# Designing a minibinder for a RING-type E3 ubiquitin transferase

The target is a RING-type E3 ubiquitin transferase from Emiliania huxleyi.

Target sequence: MGNASSTTDEPGNRSRSPQAARLQAREVTPLELLLLREFVEQHLQQSRDGASAGEIEQRTAAWTVTDVGKLPEELRTCCVCLEDVCAGQPVRTLPCLHTFHAQCAEEWLKKKKTCPLCQFDIVDGADGGSSSQEA

Starting binder sequence: PSISQVKRLLKRVIKEVFKRINPDAMEGFIDLMVDYYALKIRREGVKTEEEFKRFMDAMIERMLEVFGGDDVDPEELKRNARKKVEEMMRAAQ

Backbone model:
């Protein structure tokens, strides 16, 4: 329960016990406000459900299938739309090496930042709460 | 070996493969692949030098299958990765 709001006071020559101040109002400078806003925006972006278009472009690989028979059998059907991957179709491959139709991957990842098959998170990396800090 | 040593090995191997199949692969994509495979190594309990070598072989084969690296000789890539595994295991002693 972290509380930061308080309206106590102008300091003065008042003899005040510190426990009479509930939570002092924070005197927040314009620079601190800018830094806090930037931190909150960054944090919200990292916590959001979907990936941005820029993240999708930089963190997945777009390419065109030329020979479906050379794809691993489990990747020959896009699990987002349940339709087969066909030669000539654009696809996106995620860092976990799971592959989907490009449009299917883009629409999915804009809503949900995790791989449809294995839930690998392309915004935060390791699967959400998966420990990236295990010893 | 430490997680940092494993990730460094993975990044070197993955970048070598992408130089052959997609030299324009984005660094963000590669870094996330490193994270993914490092997690997979830990979850599968890969610990011995032979297990790491087998893991790297499988990773390389999977990358070539997925990205259509038919023109690429997998044996050279596997050999290079196996040497890096040996170097990592020696450094981790």
């Amino acid at each position: 329960m972290g509380n930061a709001s308080s309206t106590t006071d102008e300091p003065g020559n008042r003899s005040r016990s510190p426990q009479a101040a509930r939570l002092q109002a924070r005197e927040v400078t314009p620079l601190e406000l800018l830094l806090l806003r930037e931190f909150v925006e960054q944090h919200l972006q990292q916590s959001r459900d979907g990936a941005s278009a820029g993240e999708i472009e930089q963190r997945t690989a777009a390419w065109t299938v030329t020979d479906v028979g050379k794809l691993p059998e489990e990747l020959r059907t896009c699990c987002v739309c349940l339709e087969d991957v066909c030669a000539g179709q654009p696809v996106r491959t995620l860092p976990c090496l799971h592959t989907f139709h490009a449009q299917c991957a883009e629409e999915w990842l804009k809503k949900k930042k995790t791989c449809p098959l294995c839930q690998f998170d392309i915004v935060d990396g390791a699967d959400g709460g998966s420990s990236s800090q295990e010893a | 070996p430490s997680i940092s040593q494993v990730k460094r090995l993975l990044k070197r191997v993955i970048k070598e493969v992408f130089k052959r199949i997609n030299p324009d692969a984005m660094e963000g994509f590669i870094d996330l692949m490193v994270d993914y495979y490092a997690l997979k190594i830990r979850r599968e309990g890969v610990k011995t030098e032979e297990e790491f070598k087998r893991f790297m072989d499988a990773m390389i084969e999977r990358m070539l299958e997925v990205f259509g690296g038919d023109d690429v000789d997998p044996e050279e890539l596997k050999r290079n990765a196996r040497k890096k595994v040996e170097e990592m295991m020696r450094a981790a002693q």

Every structure and binding outcome here is a computational prediction, with nothing measured by experiment.

## Binder helix 2 and its surroundings

Step 1. In the binder's helix 2, Phe29 rests against target Arg59, Thr60, Ala61, Leu94 and Pro95, and its backbone hydrogen-bonds to that of target Gln58. Binder Tyr36 touches target Cys96 and Phe120. What do p.Phe29Tyr and p.Tyr36Ile do together?

Result: Computed binding goes down sharply, and the binder cannot be placed reliably. Burying a hydroxyl at 29 or losing the ring at 36 could be responsible. The starting design remains the parent sequence, the best so far, on which the next step builds.

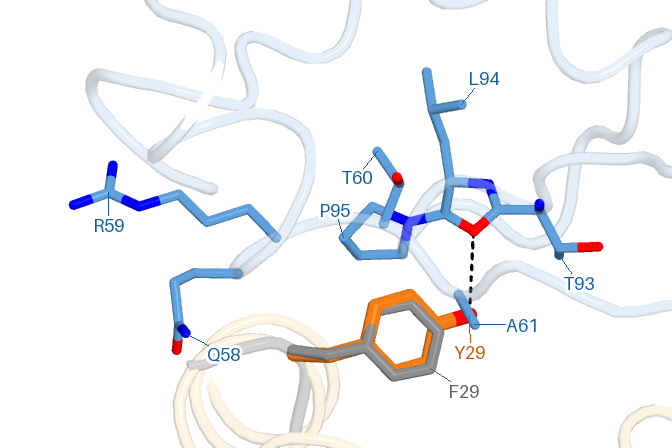
Binder p.Phe29Tyr near target Arg59, Leu94 and Pro95, with the old side chain gray, the new one orange and target residues blue. These views use one predicted model apiece and draw its polar contacts as dashes; the text counts only contacts that most of the models share.

Step 2. Binder Arg43, farther along helix 2, makes no lasting contact with the target. Does p.Arg43Tyr matter?

Result: The variant comes out far behind in the prediction and is dropped. Tyrosine makes no lasting contact either, so the contacts do not explain the loss.

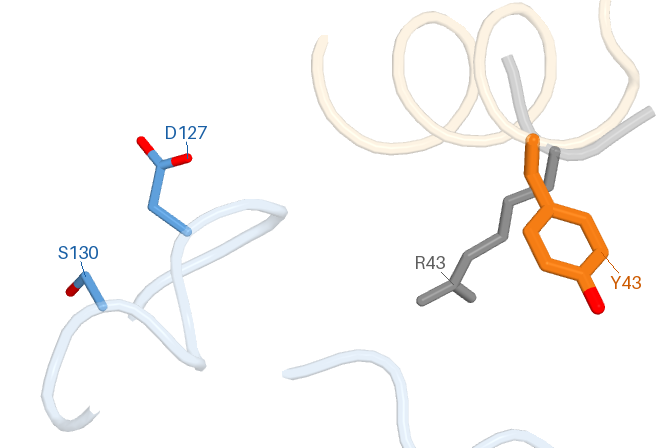
Binder p.Arg43Tyr with target Asp127 and Ser130.

Step 3. Binder Met26, in the loop before helix 2, leans on target Gln58. What follows from p.Met26Tyr?

Result: Predicted binding is essentially unchanged, and methionine stays. The ring reaches target Glu57 as well as Gln58, and binder Asp35 settles against target Ala126, but these additions seem to be worth little.

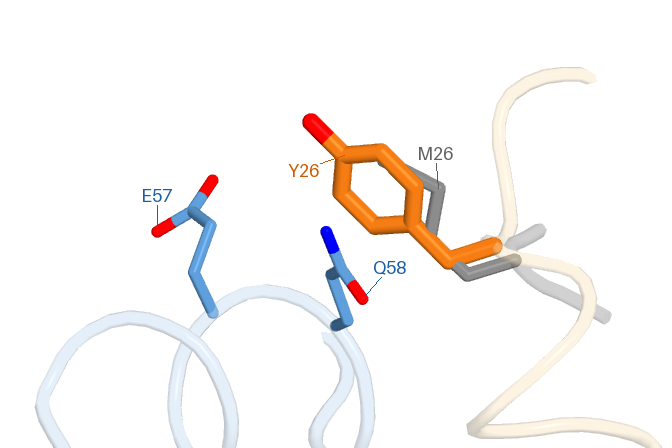
Binder p.Met26Tyr with target Glu57 and Gln58.

Step 4. Binder Leu32, in helix 2, sits against target Arg59, Pro95, Phe120 and Ile122. How does p.Leu32Met fare?

Result: Computed binding goes up, and Met32 enters the parent sequence. It touches the same residues, while binder Tyr37 loses contact with target Leu97. A flexible, unbranched chain may fit this largely hydrophobic patch more comfortably.

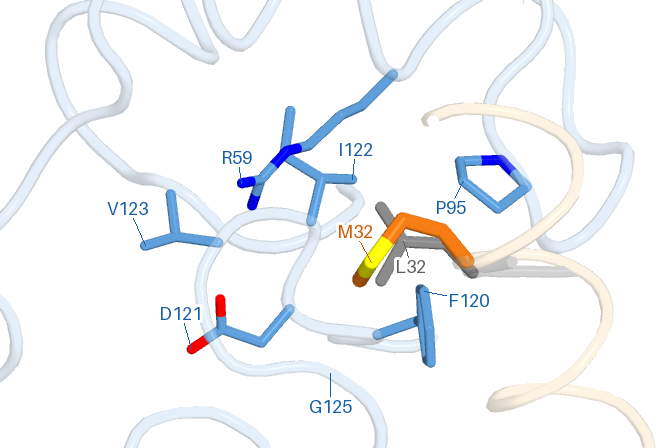
Binder p.Leu32Met with target Arg59, Pro95, Phe120 and Ile122.

Step 5. Binder Met32 now covers that patch, and Arg62, in binder helix 3, touches target Pro72 and Leu97 and forms a salt bridge with Glu74. What happens with p.Met32Ser and p.Arg62Asp?

Result: Predicted binding is greatly reduced, and neither is kept. Ser32 no longer reaches target Phe120 or Ile122. Asp62 loses the bridge and only grazes target Leu97, which binder Val66 now contacts. Lost hydrophobic packing and a negative charge near target Glu74 may both contribute.

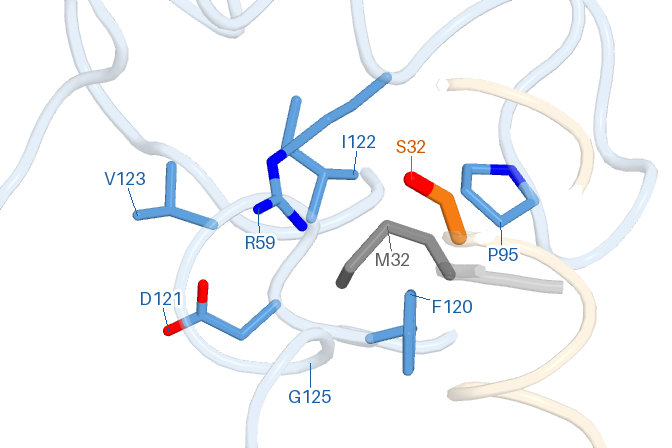
Binder p.Met32Ser with target Arg59, Pro95, Phe120 and Ile122.

Step 6. Neither Asn22, in a binder loop, nor Arg43, in helix 2, holds a persistent contact with the target. What comes of p.Asn22Gln with p.Arg43Glu?

Result: The pair comes out ahead in the prediction, and both are carried forward. Gln22 brushes target Trp63, while Glu43 has no steady partner. Such slight contact explains little, and neither replacement can be credited alone.

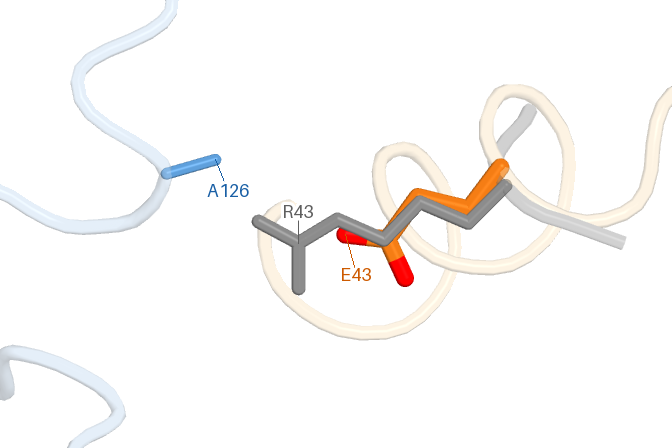
Binder p.Arg43Glu with target Ala126.

## Binder helix 3 near target Pro72 and Leu75

Step 7. Binder Asp35, in helix 2, skims target Phe120, Gly125 and Ala126, while binder Val66, in helix 3, rests on target Leu75. Where do p.Asp35His and p.Val66Ile lead?

Result: Computed binding falls steeply, so the parent sequence stands. His35 lies against target Phe120 and Gly125. Ile66 adds target Pro72 and Leu97, while binder Phe67 loses Leu97. Isoleucine may crowd its neighbor, though histidine could equally be the cause.

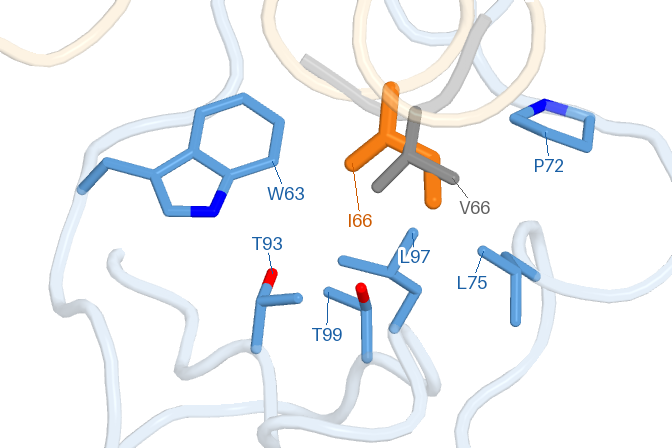
Binder p.Val66Ile with target Pro72, Leu75 and Leu97.

Step 8. With binder Val66 still against target Leu75, what does p.Val66Trp do by itself?

Result: It lands far behind in the prediction and is discarded. No dependable arrangement of the complex emerges, which suggests that the site lacks room for so large a ring system.

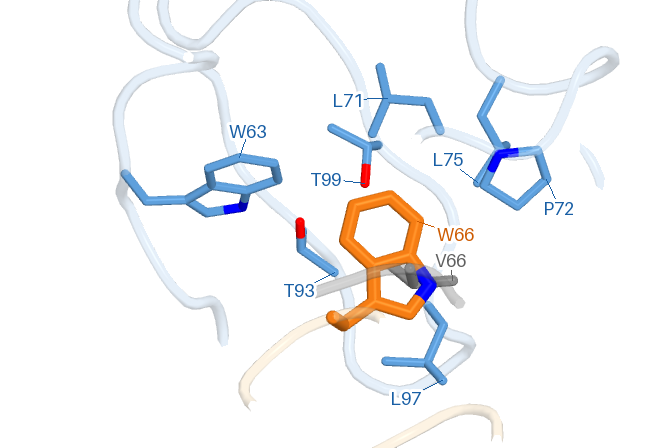
Binder p.Val66Trp with target Trp63, Pro72, Leu75 and Leu97.

Step 9. Binder Glu65, also in helix 3, touches target Pro72. What is the effect of removing its charge with p.Glu65Gln?

Result: Computed binding holds about level, and Glu65 remains. Glutamine meets the same proline, so this contact probably depends little on charge.

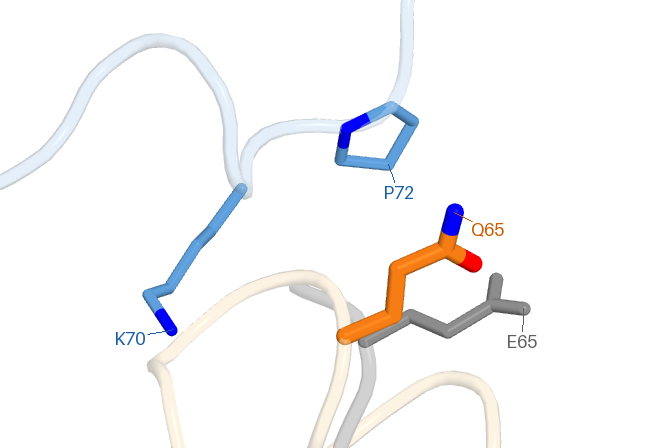
Binder p.Glu65Gln with target Lys70 and Pro72.

## The target surface around Pro95, Leu97 and Glu74

Step 10. Binder Phe29 spans target Arg59 to Ala61, Leu94 and Pro95. What happens when p.Phe29Leu takes away its ring?

Result: Predicted binding is about the same, and phenylalanine is retained. Leucine gives up target Leu94 but keeps the other contacts, including the backbone bond to Gln58. An aromatic ring appears dispensable here.

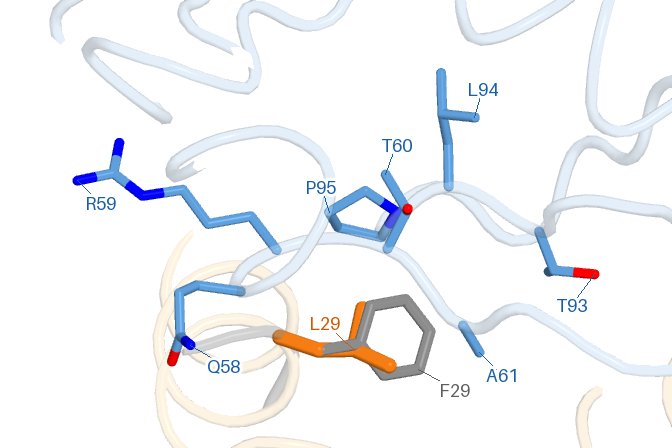
Binder p.Phe29Leu with target Gln58, Leu94 and Pro95.

Step 11. Starting again from binder Phe29 and those same contacts, how does p.Phe29Ile compare?

Result: Computed binding goes down, and the replacement is set aside. Isoleucine touches the same residues as leucine, but binder Phe67 loses target Leu97. Branching next to the backbone may suit the helix less well and shift how the binder sits.

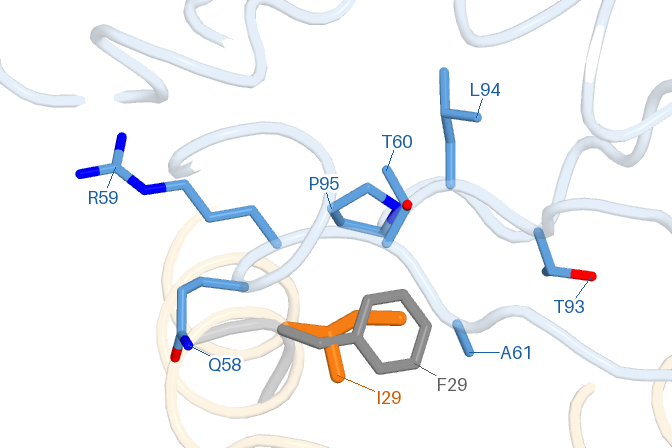
Binder p.Phe29Ile with target Gln58, Leu94 and Pro95.

Step 12. Binder Tyr36 lies on target Cys96 and Phe120, while binder Arg62 pairs with target Glu74 and touches Leu97. What do p.Tyr36Phe and p.Arg62Tyr bring?

Result: The prediction is roughly a tie, leaving the parent sequence in place. Phe36 keeps the old contacts, and Tyr62 hydrogen-bonds to target Glu74 while touching Pro72 and Leu97. Binder Val66 gains target Pro72, and binder Phe67 loses target Leu97. The hydrogen bond may stand in for the salt bridge.

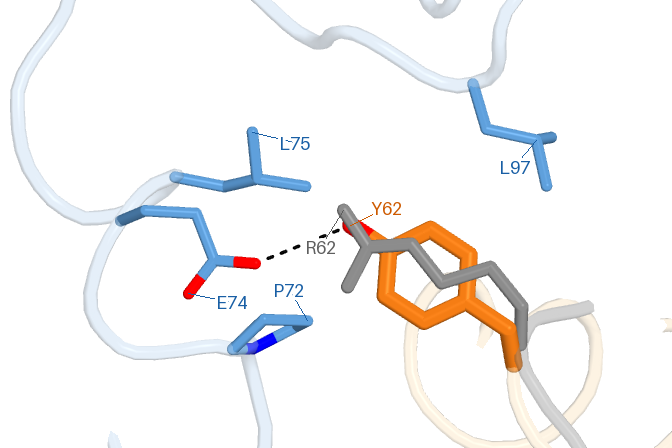
Binder p.Arg62Tyr with target Pro72, Glu74 and Leu97.

Step 13. Binder Arg62 still contacts target Glu74 and Leu97. What about p.Arg62Phe alone?

Result: Predicted binding is much reduced, so arginine stays. The ring touches target Pro72 and Leu97 but offers Glu74 no hydrogen bond, and binder Val66 loses target Leu75. Together with the tyrosine variant, this suggests that the target's carboxylate needs a polar partner.

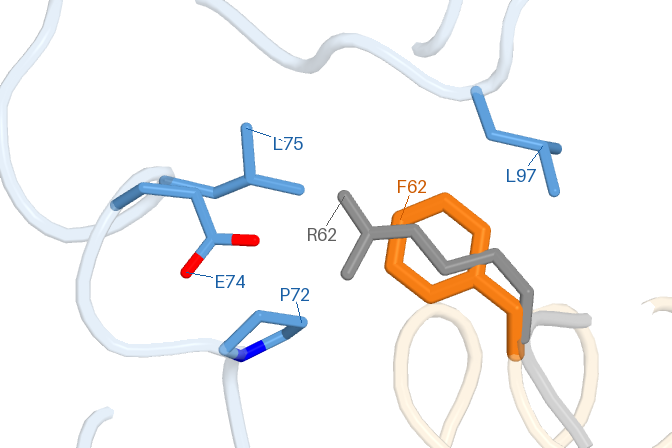
Binder p.Arg62Phe with target Pro72, Glu74 and Leu97.

Step 14. Binder Phe29 sits between target Arg59 to Ala61 and Leu94 to Pro95, with binder Tyr36 on target Cys96 and Phe120. How do p.Phe29Trp and p.Tyr36Gln turn out?

Result: Far behind in the prediction, and with no trustworthy placement on the target, the pair is dropped. Tryptophan may be too bulky, or glutamine too polar. As in step 1, the two effects cannot be separated.

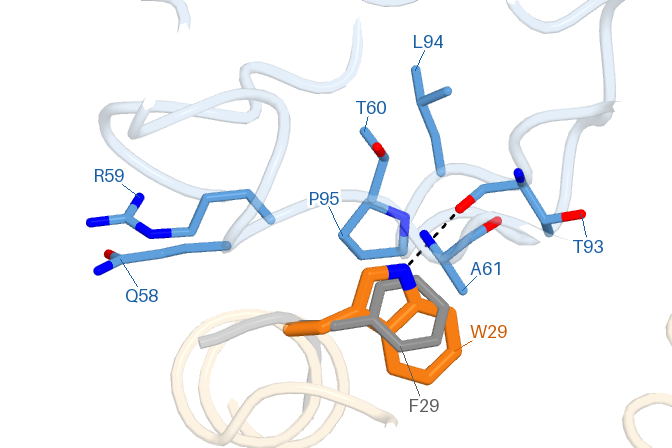
Binder p.Phe29Trp with target Arg59, Leu94 and Pro95.

## The target stretch from Gln58 to Lys70

Step 15. Binder Phe18, in helix 1, and Gly68, in the loop after helix 3, have no consistent target contacts. What do p.Phe18Leu and p.Gly68Gln change?

Result: Predicted binding is improved, and both join the parent sequence. Gln68 lies against target Trp63 and hydrogen-bonds to the Thr66 side chain and the backbone of Thr66 and Asp67. Its amide offers a plausible explanation, although Leu18, still without a target partner, may act through the binder's fold.

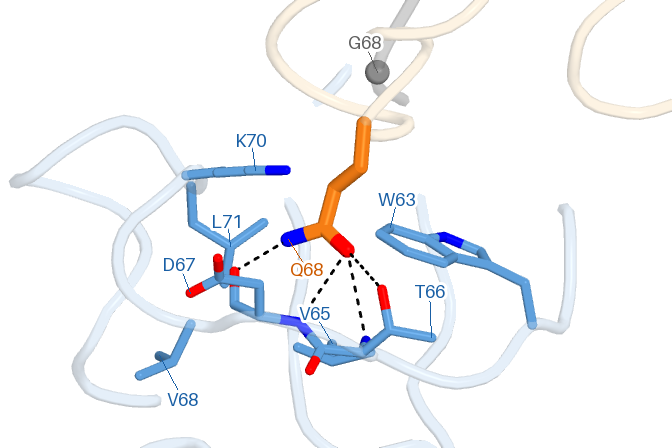
Binder p.Gly68Gln with target Trp63, Thr66 and Asp67.

Step 16. In helix 3, binder Val66 now touches target Pro72 and Leu75, and binder Phe67 covers target Ala61, Trp63, Thr93 and Leu97. What if p.Val66Met and p.Phe67Val redistribute their bulk?

Result: Computed binding goes down, and neither is adopted. Met66 shifts to target Trp63 and Thr93, while Val67 merely grazes target Lys70. Binder Arg62 loses its salt bridge, and binder Asp70 its packing against target Lys70. Methionine seems to replace the missing ring only in part.

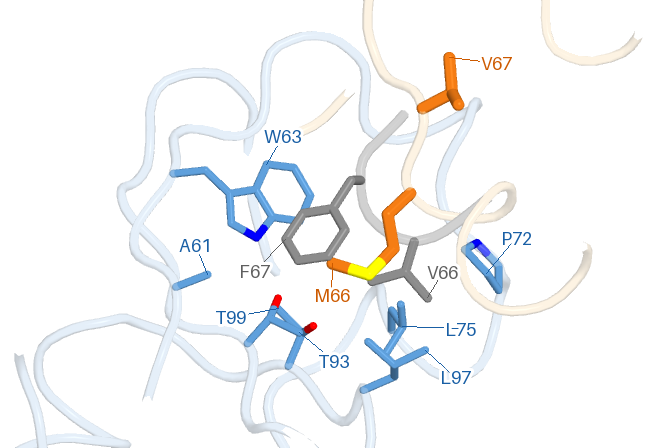
Binder p.Val66Met and p.Phe67Val with target Trp63, Leu75, Thr93 and Leu97.

Step 17. Binder Phe29 keeps its site by target Arg59 and Pro95, and binder Asp35 lightly touches target Phe120, Gly125 and Ala126. How does p.Phe29Leu fare alongside p.Asp35Thr?

Result: The pair comes out behind in the prediction and is not kept. Leu29 again misses target Leu94, Thr35 meets target Gly125, and binder Met33 loses target Leu97. Leucine's neutral outcome in step 10 points toward threonine, although the parent sequence has since changed.

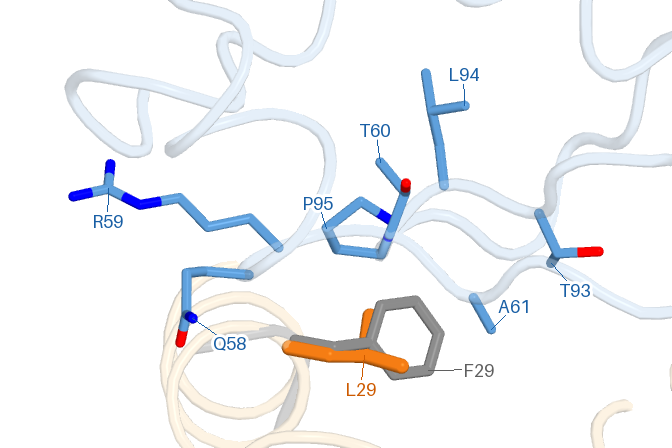
Binder p.Phe29Leu with target Arg59, Leu94 and Pro95.

## The whole interface

The best design comes from step 15 and carries p.Phe18Leu, p.Asn22Gln, p.Leu32Met, p.Arg43Glu and p.Gly68Gln. It comes out far ahead of the start in the prediction, with a confidently modelled interface.

Final binder sequence: PSISQVKRLLKRVIKEVLKRIQPDAMEGFIDMMVDYYALKIREEGVKTEEEFKRFMDAMIERMLEVFQGDDVDPEELKRNARKKVEEMMRAAQ

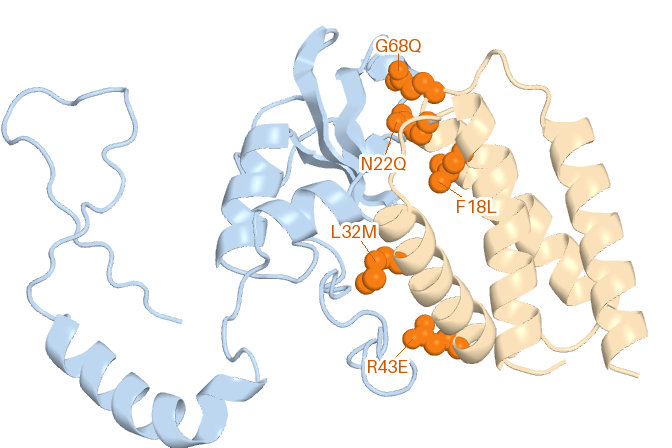
The final complex, with the target pale blue, the binder pale orange and side chains that differ from the start as orange spheres.

What does this target want from a binder? The predictions favor a hydrophobic face on helix 2 over target Pro95, Leu97 and Phe120. On the binder, that means phenylalanine or leucine at 29, methionine at 32 beside Met33, and probably an aromatic ring at 36.

Along helix 3 and the following loop, they favor a hydrogen-bond donor such as arginine at 62 for target Glu74, a compact valine at 66 and phenylalanine at 67. Binder Gln68 adds hydrogen bonds around target Thr66, and binder Asp70 forms a salt bridge with target Lys70.

On their own, binder Ile29, Tyr43, Phe62 and Trp66 each reduce predicted binding. Larger rings at 29, serine at 32, histidine or threonine at 35, aspartate at 62, isoleucine or methionine at 66, and loss of the ring at 36 or 67 are also best avoided, though the evidence against them comes only from paired replacements.